# Mutations in an antibody Fv designed against a NifU-like protein

The target is a NifU-like protein from Bacillota.

Target sequence: MRISSRNKDQFLIKRKDNAMKEYIENVLAPKLQGDGGWVEFVSYENKKLTLIFRGECSKCLILNRCVDWIAQQIKEAKGETVEITAVRKKPFFWDNV

Starting Fv, numbered sequentially along each chain: VH: QVQLQESGPGLVKPSETLSLTCTVSGFSISIGDWHWVRQAPGKGLEWLGVIQFNGNTNYNTPFTSRLTISVDTSKNQFSLKLSSVTAADTAVYYCARQKLFGGSHWGQGTLVTVSS VL: EIVLTQSPDFQSVTPKEKVTITCRASQSVSDYLHWYQQKPDQSPKLLIKHATTLVSGIPSRFSGSGSGTDFTLTINSLEAEDAATYYCQQDYSSSLTFGQGTKLEIK

The two are predicted to dock like this:
Amino acid sequence: MRISSRNKDQFLIKRKDNAMKEYIENVLAPKLQGDGGWVEFVSYENKKLTLIFRGECSKCLILNRCVDWIAQQIKEAKGETVEITAVRKKPFFWDNV
Amino acid sequence: QVQLQESGPGLVKPSETLSLTCTVSGFSISIGDWHWVRQAPGKGLEWLGVIQFNGNTNYNTPFTSRLTISVDTSKNQFSLKLSSVTAADTAVYYCARQKLFGGSHWGQGTLVTVSS
Amino acid sequence: EIVLTQSPDFQSVTPKEKVTITCRASQSVSDYLHWYQQKPDQSPKLLIKHATTLVSGIPSRFSGSGSGTDFTLTINSLEAEDAATYYCQQDYSSSLTFGQGTKLEIK
Repeated sequence: MRISSRNKDQFLIKRKDNAMKEYIENVLAPKLQGDGGWVEFVSYENKKLTLIFRGECSKCLILNRCVDWIAQQIKEAKGETVEITAVRKKPFFWDNV
Repeated sequence: QVQLQESGPGLVKPSETLSLTCTVSGFSISIGDWHWVRQAPGKGLEWLGVIQFNGNTNYNTPFTSRLTISVDTSKNQFSLKLSSVTAADTAVYYCARQKLFGGSHWGQGTLVTVSS
Repeated sequence: EIVLTQSPDFQSVTPKEKVTITCRASQSVSDYLHWYQQKPDQSPKLLIKHATTLVSGIPSRFSGSGSGTDFTLTINSLEAEDAATYYCQQDYSSSLTFGQGTKLEIK
């Protein structure tokens, strides 16, 4: 017997995904951008948040600083403790147009 | 050469609204976070609040009912309004930019006296 | 709200001596703890960023240490010009807070 409970789970996951995406991109990203950092939302599922970092946040010595700060902001704003998976991207020097 | 400069009346009557403007030069206000901090005579630094260029704000809890911070990107300025002031609001008011990765820029500060 | 508690509130010190000022956070601020110096009638001046990084142009007699909840500012050989009030400040939270300040005077 297969019931549509899986569809409810997908709807709740998508709703949380959308809300997290809006927070990352509209609230946190502008603050990082002011210091030369850059973050992009990839996915949020089962308290696992995947983000792409460029600029200052992609540098080896600074990456954990950005990750720790974002986790704290999410905890304060949404009451959620998340596990962040960070994907580092190459410097923007080929992307400067 | 980022520079922040506070401007506005130095004397405000009790129960009225304190209004200050911070003019930013050498950097676009459309990026980053923009803060107001104050310091009563002989006292420590007190954070009032912050605004991003998109209008998102966060205010220190005691001020949430009286404080409005706004931004005018066309003039590269952000402003402070504090309503229903009393003598306790007499302070030097600073505007500031604080960088997430370290570094900061502060205005010179402006004294606002609340006196009847 | 993250409360920062400095110690001591006031210290009178002899030139050339070592001075230690502490700052304790009510919860972890990671390394998002900064030290400011403020002289009378001046705006605050950033000395140390991110707990340990000396800001360009600041004399090497200043240093910072710590992470998480316990932080220290050290002046290794006090000079007369170091008489000022010192503040720790955190920006780990979206709500910034300052320590209450430590006033340093020369004997």

All structures and binding outcomes described here are computational predictions, not measurements.

## Light-chain S93N

Against the target, the light-chain S93N form is predicted to perform worse than the parent sequence, here the starting Fv. In the parent, S93 of CDR-L3 hydrogen-bonds to target E76. Asparagine can also donate a hydrogen bond, but its extra length may misplace the donor. The mutant cannot be placed reliably on the target, so this remains an inference. Serine is kept.

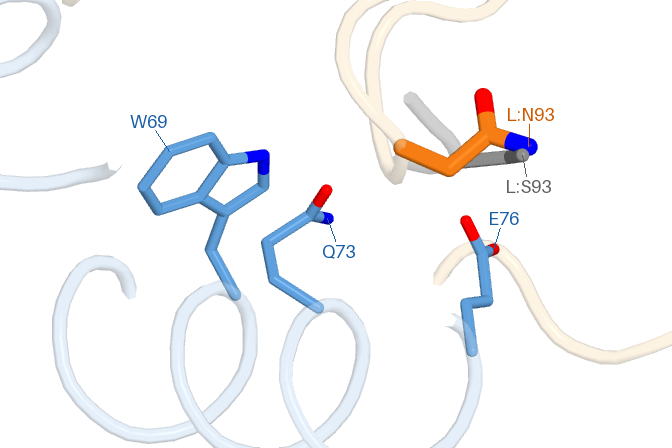
Light-chain S93N laid onto the parent pose near target W69, Q73 and E76, with the old side chain gray, the new one orange and target residues blue. Each close-up shows one of several predicted models, with close polar atoms joined by dashes; the text counts only contacts that most of the models share.

## Heavy-chain D33N

With heavy-chain D33N, binding is expected to decrease relative to the parent sequence. D33 of CDR-H1 rests against target K31, whereas the mutant has no dependable binding geometry. The amide preserves the size of aspartate but removes its charge, which in these surroundings may weaken an attraction to the lysine. The parent is unchanged.

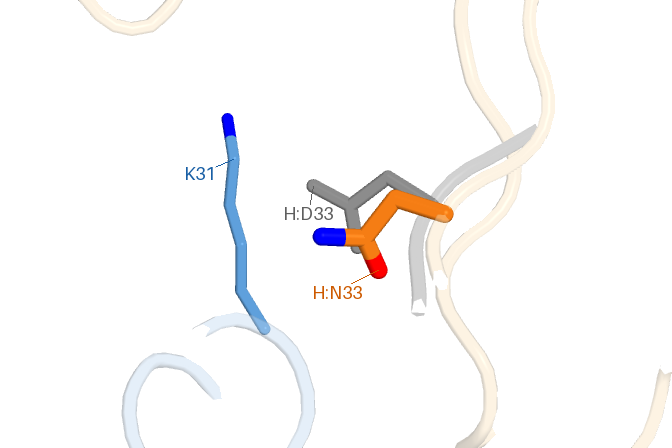
Heavy-chain D33N laid onto the parent pose beside target K31.

## Light-chain Y92I

Following light-chain Y92I, the Fv is predicted to bind less tightly. Y92 of CDR-L3 lies against target D68, W69 and Q72, and its backbone hydrogen-bonds to Q73. The mutant's position on the target is uncertain, but a short, branched isoleucine probably cannot cover this helical surface as a broad ring does. Tyrosine stays.

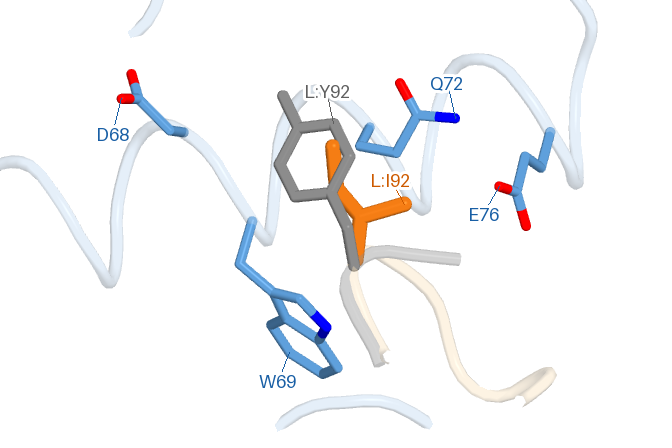
Light-chain Y92I laid onto the parent pose, with target D68, W69, Q72 and E76.

## Heavy-chain I31R + light-chain S94Y

In the model, heavy-chain I31R + light-chain S94Y appears to leave the Fv far worse at binding. In the parent sequence, I31 of CDR-H1 only grazes target G34, while S94 of CDR-L3 hydrogen-bonds to target E76 through its backbone and hydroxyl. Both replacements are bulkier, and no trustworthy complex emerges. This design alone cannot apportion the loss, and neither mutation is kept.

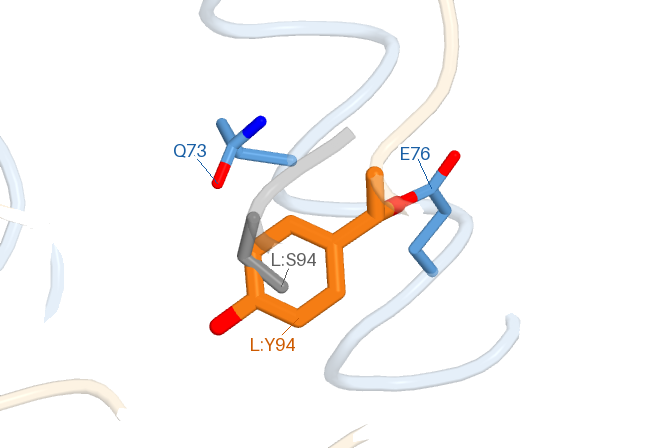
Light-chain S94Y with target Q73 and E76.

## Light-chain Y32F

Carrying light-chain Y32F, the Fv is predicted to outperform the parent sequence. Y32 of CDR-L1 sits against target R65 and W69 and hydrogen-bonds to the R65 backbone. Phenylalanine gives up that bond but preserves the packing, while light-chain Y92 loses its contact with target W69. The ring therefore seems to be what matters, and the hydroxyl may not repay the cost of shedding water, although the contacts alone do not explain the gain. This design becomes the parent sequence.

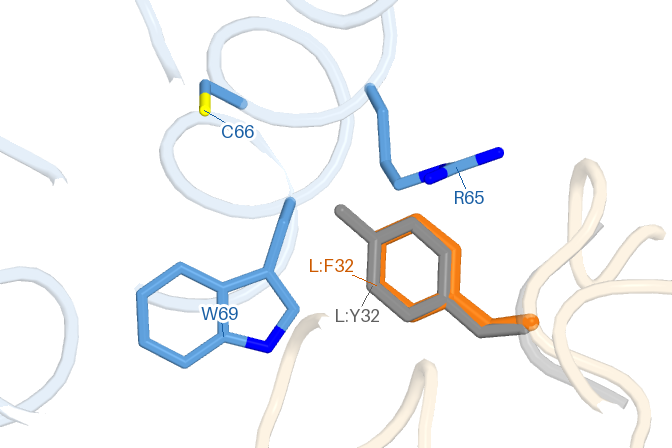
Light-chain Y32F with target R65, C66 and W69.

## Heavy-chain N58E

Under heavy-chain N58E, predicted binding is far worse. N58 of CDR-H2 has no persistent contact with the target, and the glutamate variant settles into no clear bound arrangement. The added negative charge may act indirectly, but no lost contact accounts for so large an effect. The mutation is discarded.

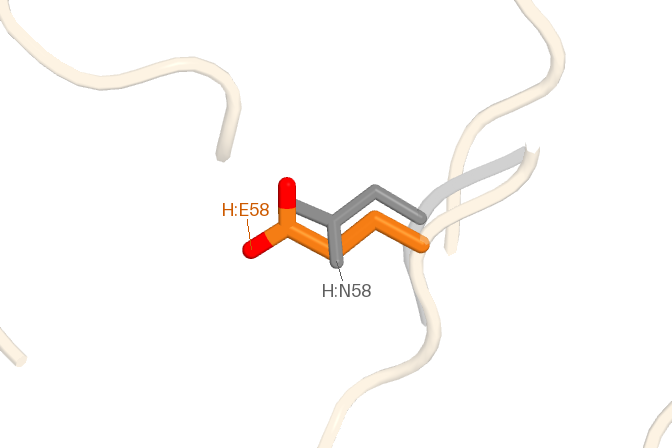
Heavy-chain N58E laid onto the parent pose, with no target residue close enough to draw.

## Heavy-chain D33N + light-chain D91S

The heavy-chain D33N + light-chain D91S form is computed to perform worse against the target than the parent sequence. Heavy-chain D33 forms a salt bridge with target K31 in the current parent, whereas N33 merely brushes P30, K31 and G34. In CDR-L3, serine loses the faint contact that D91 makes with target W69.

The Fv also shifts on the target. Heavy-chain F53, N54 and F101 gain contacts with target Q33, P30 and W69, respectively, but F101 stops packing against target D35. Light-chain F32 leaves target R65, and light-chain Y92 loses its backbone bond to target Q73. The missing salt bridge plausibly contributes, though the two mutations are not separated here. Neither is carried forward.

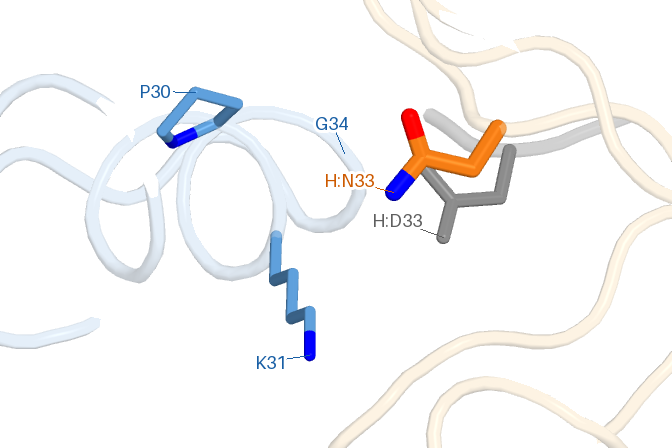
Heavy-chain D33N with target P30, K31 and G34, the parent Fv laid onto the new pose.

## Heavy-chain F101R

Once heavy-chain F101R is introduced, binding is expected to fall far below that of the parent sequence. F101 of CDR-H3 nestles among target L32, D35, E56, C57, I62, R65 and C66, with a backbone hydrogen bond to D35. The arginine variant yields no credible docked structure. Despite the acidic residues nearby, the leucine, isoleucine and cysteines of this pocket probably suit a nonpolar ring much better than a flexible, charged chain. Phenylalanine is retained.

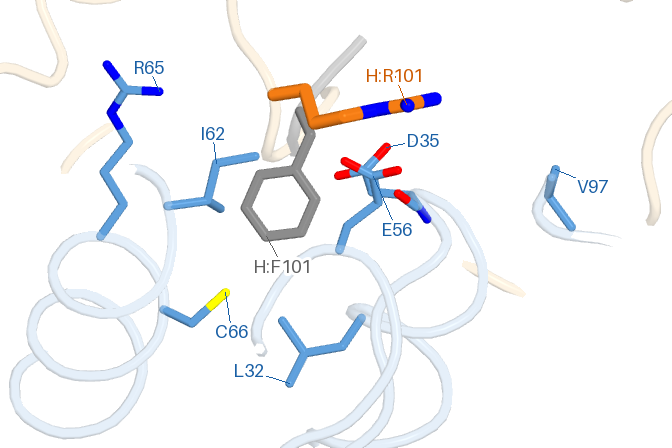
Heavy-chain F101R with target L32, D35, E56, I62, R65, C66 and V97.

## Light-chain S94Y

Following light-chain S94Y alone, the Fv is predicted to bind far less tightly. The parent's S94 holds target E76 through backbone and side-chain hydrogen bonds, and the mutant's binding mode is unresolved. Tyrosine carries its hydroxyl much farther from the backbone, and its ring may obstruct this close approach. S94Y could thus account for the earlier loss alongside heavy-chain I31R, although that does not show I31R to be harmless. Serine stays.

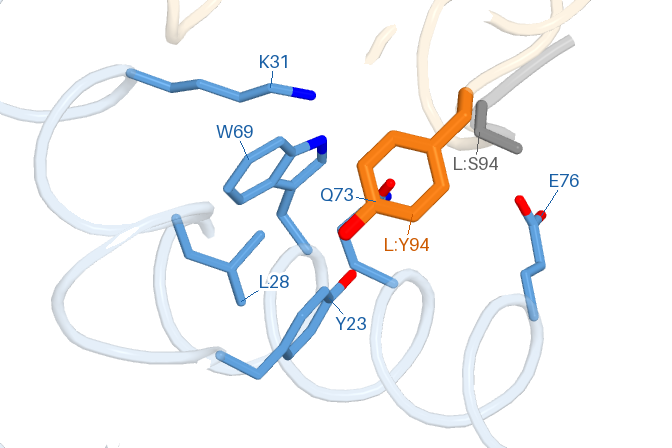
Light-chain S94Y laid onto the parent pose, with target Y23, L28, K31, W69, Q73 and E76.

## Heavy-chain Q98L

In the model, heavy-chain Q98L appears to leave the Fv better at binding. Neither glutamine nor leucine at this CDR-H3 position touches the target consistently, and the changes occur elsewhere. Light-chain D91 gains a backbone hydrogen bond to target W69, light-chain Y92 gains a hydrogen bond to target D68, and heavy-chain F101 loses contact with target I62. Leucine may alter packing within the Fv so that CDR-L3 meets the target helix more favorably. Q98L joins light-chain Y32F in the parent sequence.

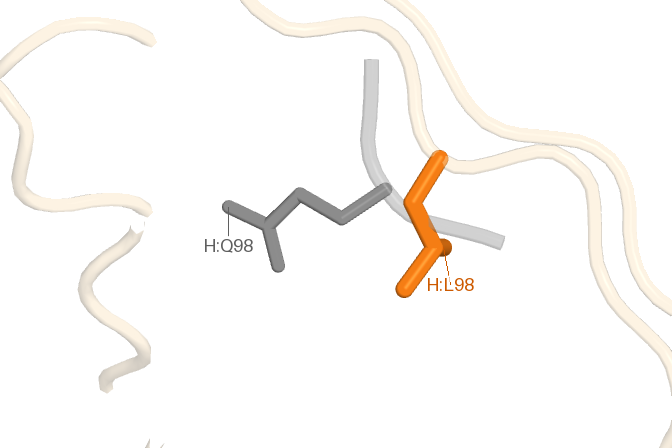
Heavy-chain Q98L, with no target residue near enough to draw.

## Heavy-chain I31S

The Fv bearing heavy-chain I31S roughly matches the parent sequence in predicted binding. I31 now leans on target Q33, and the smaller serine makes no lasting contact. This suggests that a hydrophobic side chain against that polar glutamine adds little. With no clear gain, isoleucine remains.

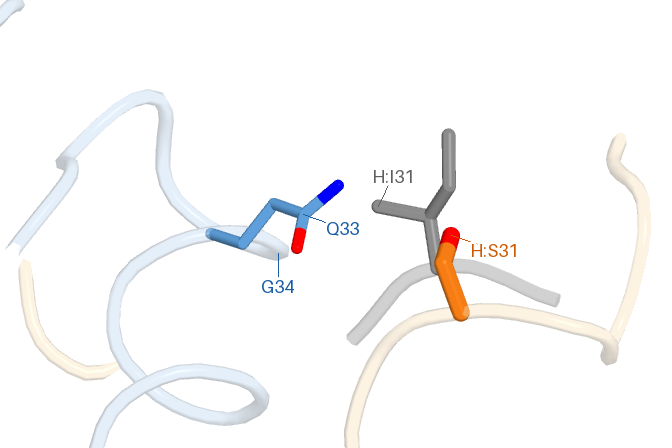
Heavy-chain I31S with target Q33 and G34.

## Heavy-chain F101I

Under heavy-chain F101I, modelled binding is far worse. In the parent sequence, F101 contacts target L32, D35, C57, R65 and C66. Isoleucine keeps the packing and backbone hydrogen bond at D35 and reaches E56 and I62, but loses L32, R65 and the cysteines. Taken with F101R, this implies that neither length nor hydrophobicity suffices, and that the pocket favors a large, flat ring. The parent is unchanged.

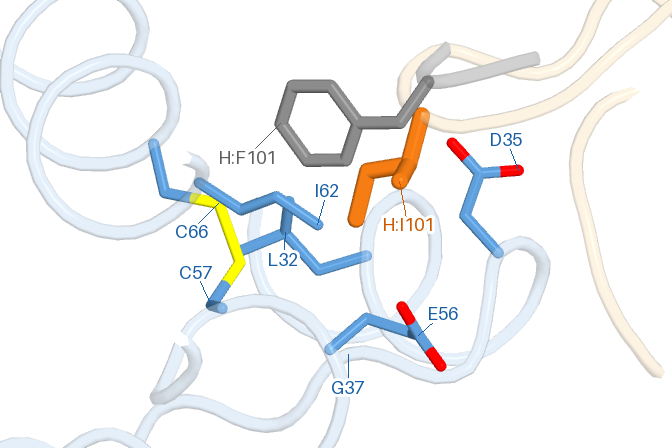
Heavy-chain F101I with target L32, D35, G37, E56, C57, I62 and C66.

## Light-chain D91Y

Against the target, the light-chain D91Y form is predicted to perform on a par with the parent sequence. The backbone hydrogen bond from D91 to target W69 gives way to a bond between tyrosine and target K31. Heavy-chain Q52 and L100 gain packing with target K31 and L32, respectively, as does light-chain Y92 with target W69. However, heavy-chain F101 loses target L32 and C57, and light-chain S93 loses its bond to target E76. Gains and losses appear to cancel, and the mutation is not adopted.

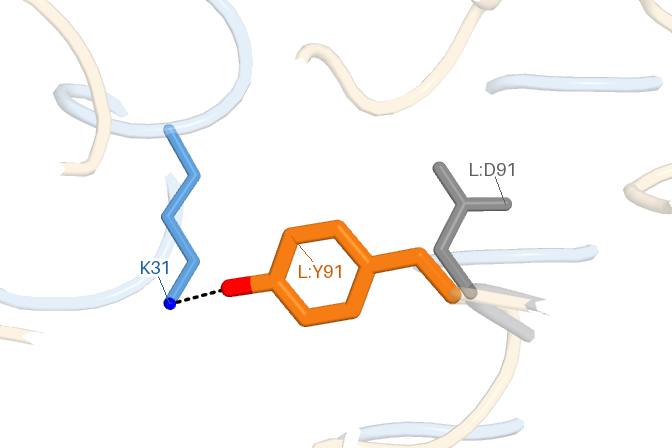
Light-chain D91Y with target K31.

## Heavy-chain D33N + Q52F

With heavy-chain D33N + Q52F, binding is expected to increase relative to the parent sequence. Position 33 gives up its packing and salt bridge with target K31. Instead, N33 hydrogen-bonds to the K31 backbone and to target D35, and rests against G34. In CDR-H2, the bond from Q52 to the backbone of target V27 is replaced by F52 lying against K31. Heavy-chain F53, N54 and L100 gain packing with target Q33, P30 and D35, respectively, while heavy-chain F101 loses its backbone bond to D35.

The earlier designs containing D33N were both predicted to bind worse, so its effect seems to depend on context. The new ring may cover the aliphatic stem of the lysine while the neutral amide approaches D35, which aspartate would repel. Q52F is not tested alone, so the credit belongs to the pair, and both enter the parent sequence.

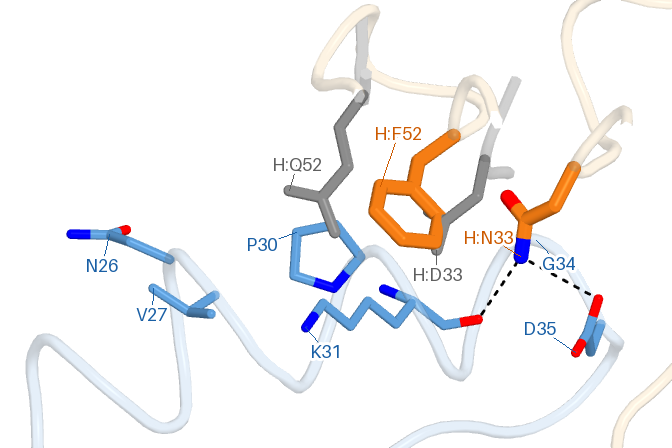
Heavy-chain D33N + Q52F with target N26, V27, P30, K31, G34 and D35.

## Heavy-chain N56D

Following heavy-chain N56D, the Fv is predicted to bind about as tightly as the parent sequence. Asparagine and aspartate at this CDR-H2 position both only skim target N26, so the new charge apparently finds neither a partner nor a conflict. Asparagine is kept.

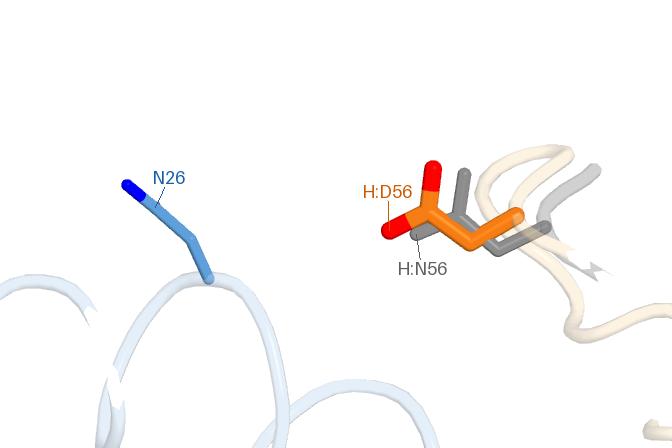
Heavy-chain N56D with target N26.

## Light-chain Y92K

In the model, light-chain Y92K appears to leave the Fv far worse at binding. Lysine preserves the packing against target D68 and Q72 and the backbone bond to Q73, but loses tyrosine's hydrogen bond to D68 and forms no salt bridge in its place. Heavy-chain F101 also loses contact with target L32. As with Y92I, the likely explanation is that a rigid, hydroxyl-bearing ring fits this helix better than a nonaromatic chain. Tyrosine is retained.

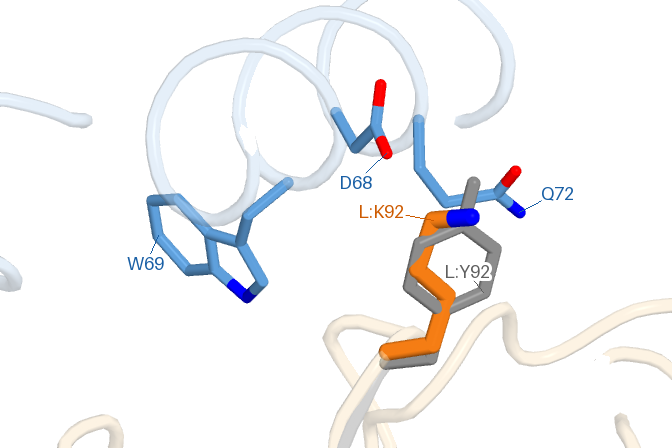
Light-chain Y92K with target D68, W69 and Q72.

## The final design and what the target favors

The best design combines light-chain Y32F with heavy-chain D33N + Q52F + Q98L. It is predicted to bind far better than the starting Fv, and its interface is modelled with confidence.

Final Fv: VH: QVQLQESGPGLVKPSETLSLTCTVSGFSISIGNWHWVRQAPGKGLEWLGVIFFNGNTNYNTPFTSRLTISVDTSKNQFSLKLSSVTAADTAVYYCARLKLFGGSHWGQGTLVTVSS VL: EIVLTQSPDFQSVTPKEKVTITCRASQSVSDFLHWYQQKPDQSPKLLIKHATTLVSGIPSRFSGSGSGTDFTLTINSLEAEDAATYYCQQDYSSSLTFGQGTKLEIK

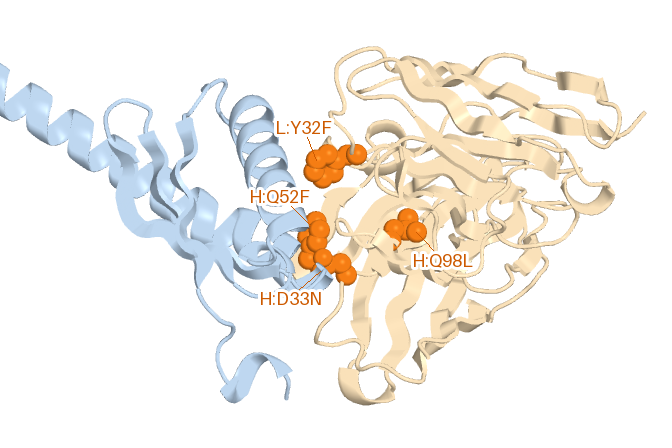
The final complex, with the target pale blue, the Fv pale orange and side chains that differ from the start as orange spheres.

The predictions favor aromatic rings at the main packing sites. Heavy-chain F101 fills the pocket around target L32, C57, I62 and C66. Light-chain F32 covers target R65 and W69, where it is preferred to tyrosine, and light-chain Y92 lies along target D68 and Q72. Beside target K31, a neutral amide at heavy-chain 33 is favored when paired with phenylalanine at heavy-chain 52. Leucine at heavy-chain 98 appears to help indirectly.

Polar contacts complete the modelled interface. Small serines at light-chain 93 and 94 suit target E76. Light-chain D31 forms a salt bridge with target R65, and heavy-chain R97, K99 and L100 engage the target around G34 and D35, although none of these latter positions is varied.

The predictions argue against nonaromatic replacements at heavy-chain 101 or light-chain 92, larger residues at light-chain 93 or 94, glutamate at heavy-chain 58, and heavy-chain D33N without Q52F. Heavy-chain I31S and N56D and light-chain D91Y are each tolerated, but offer no predicted advantage.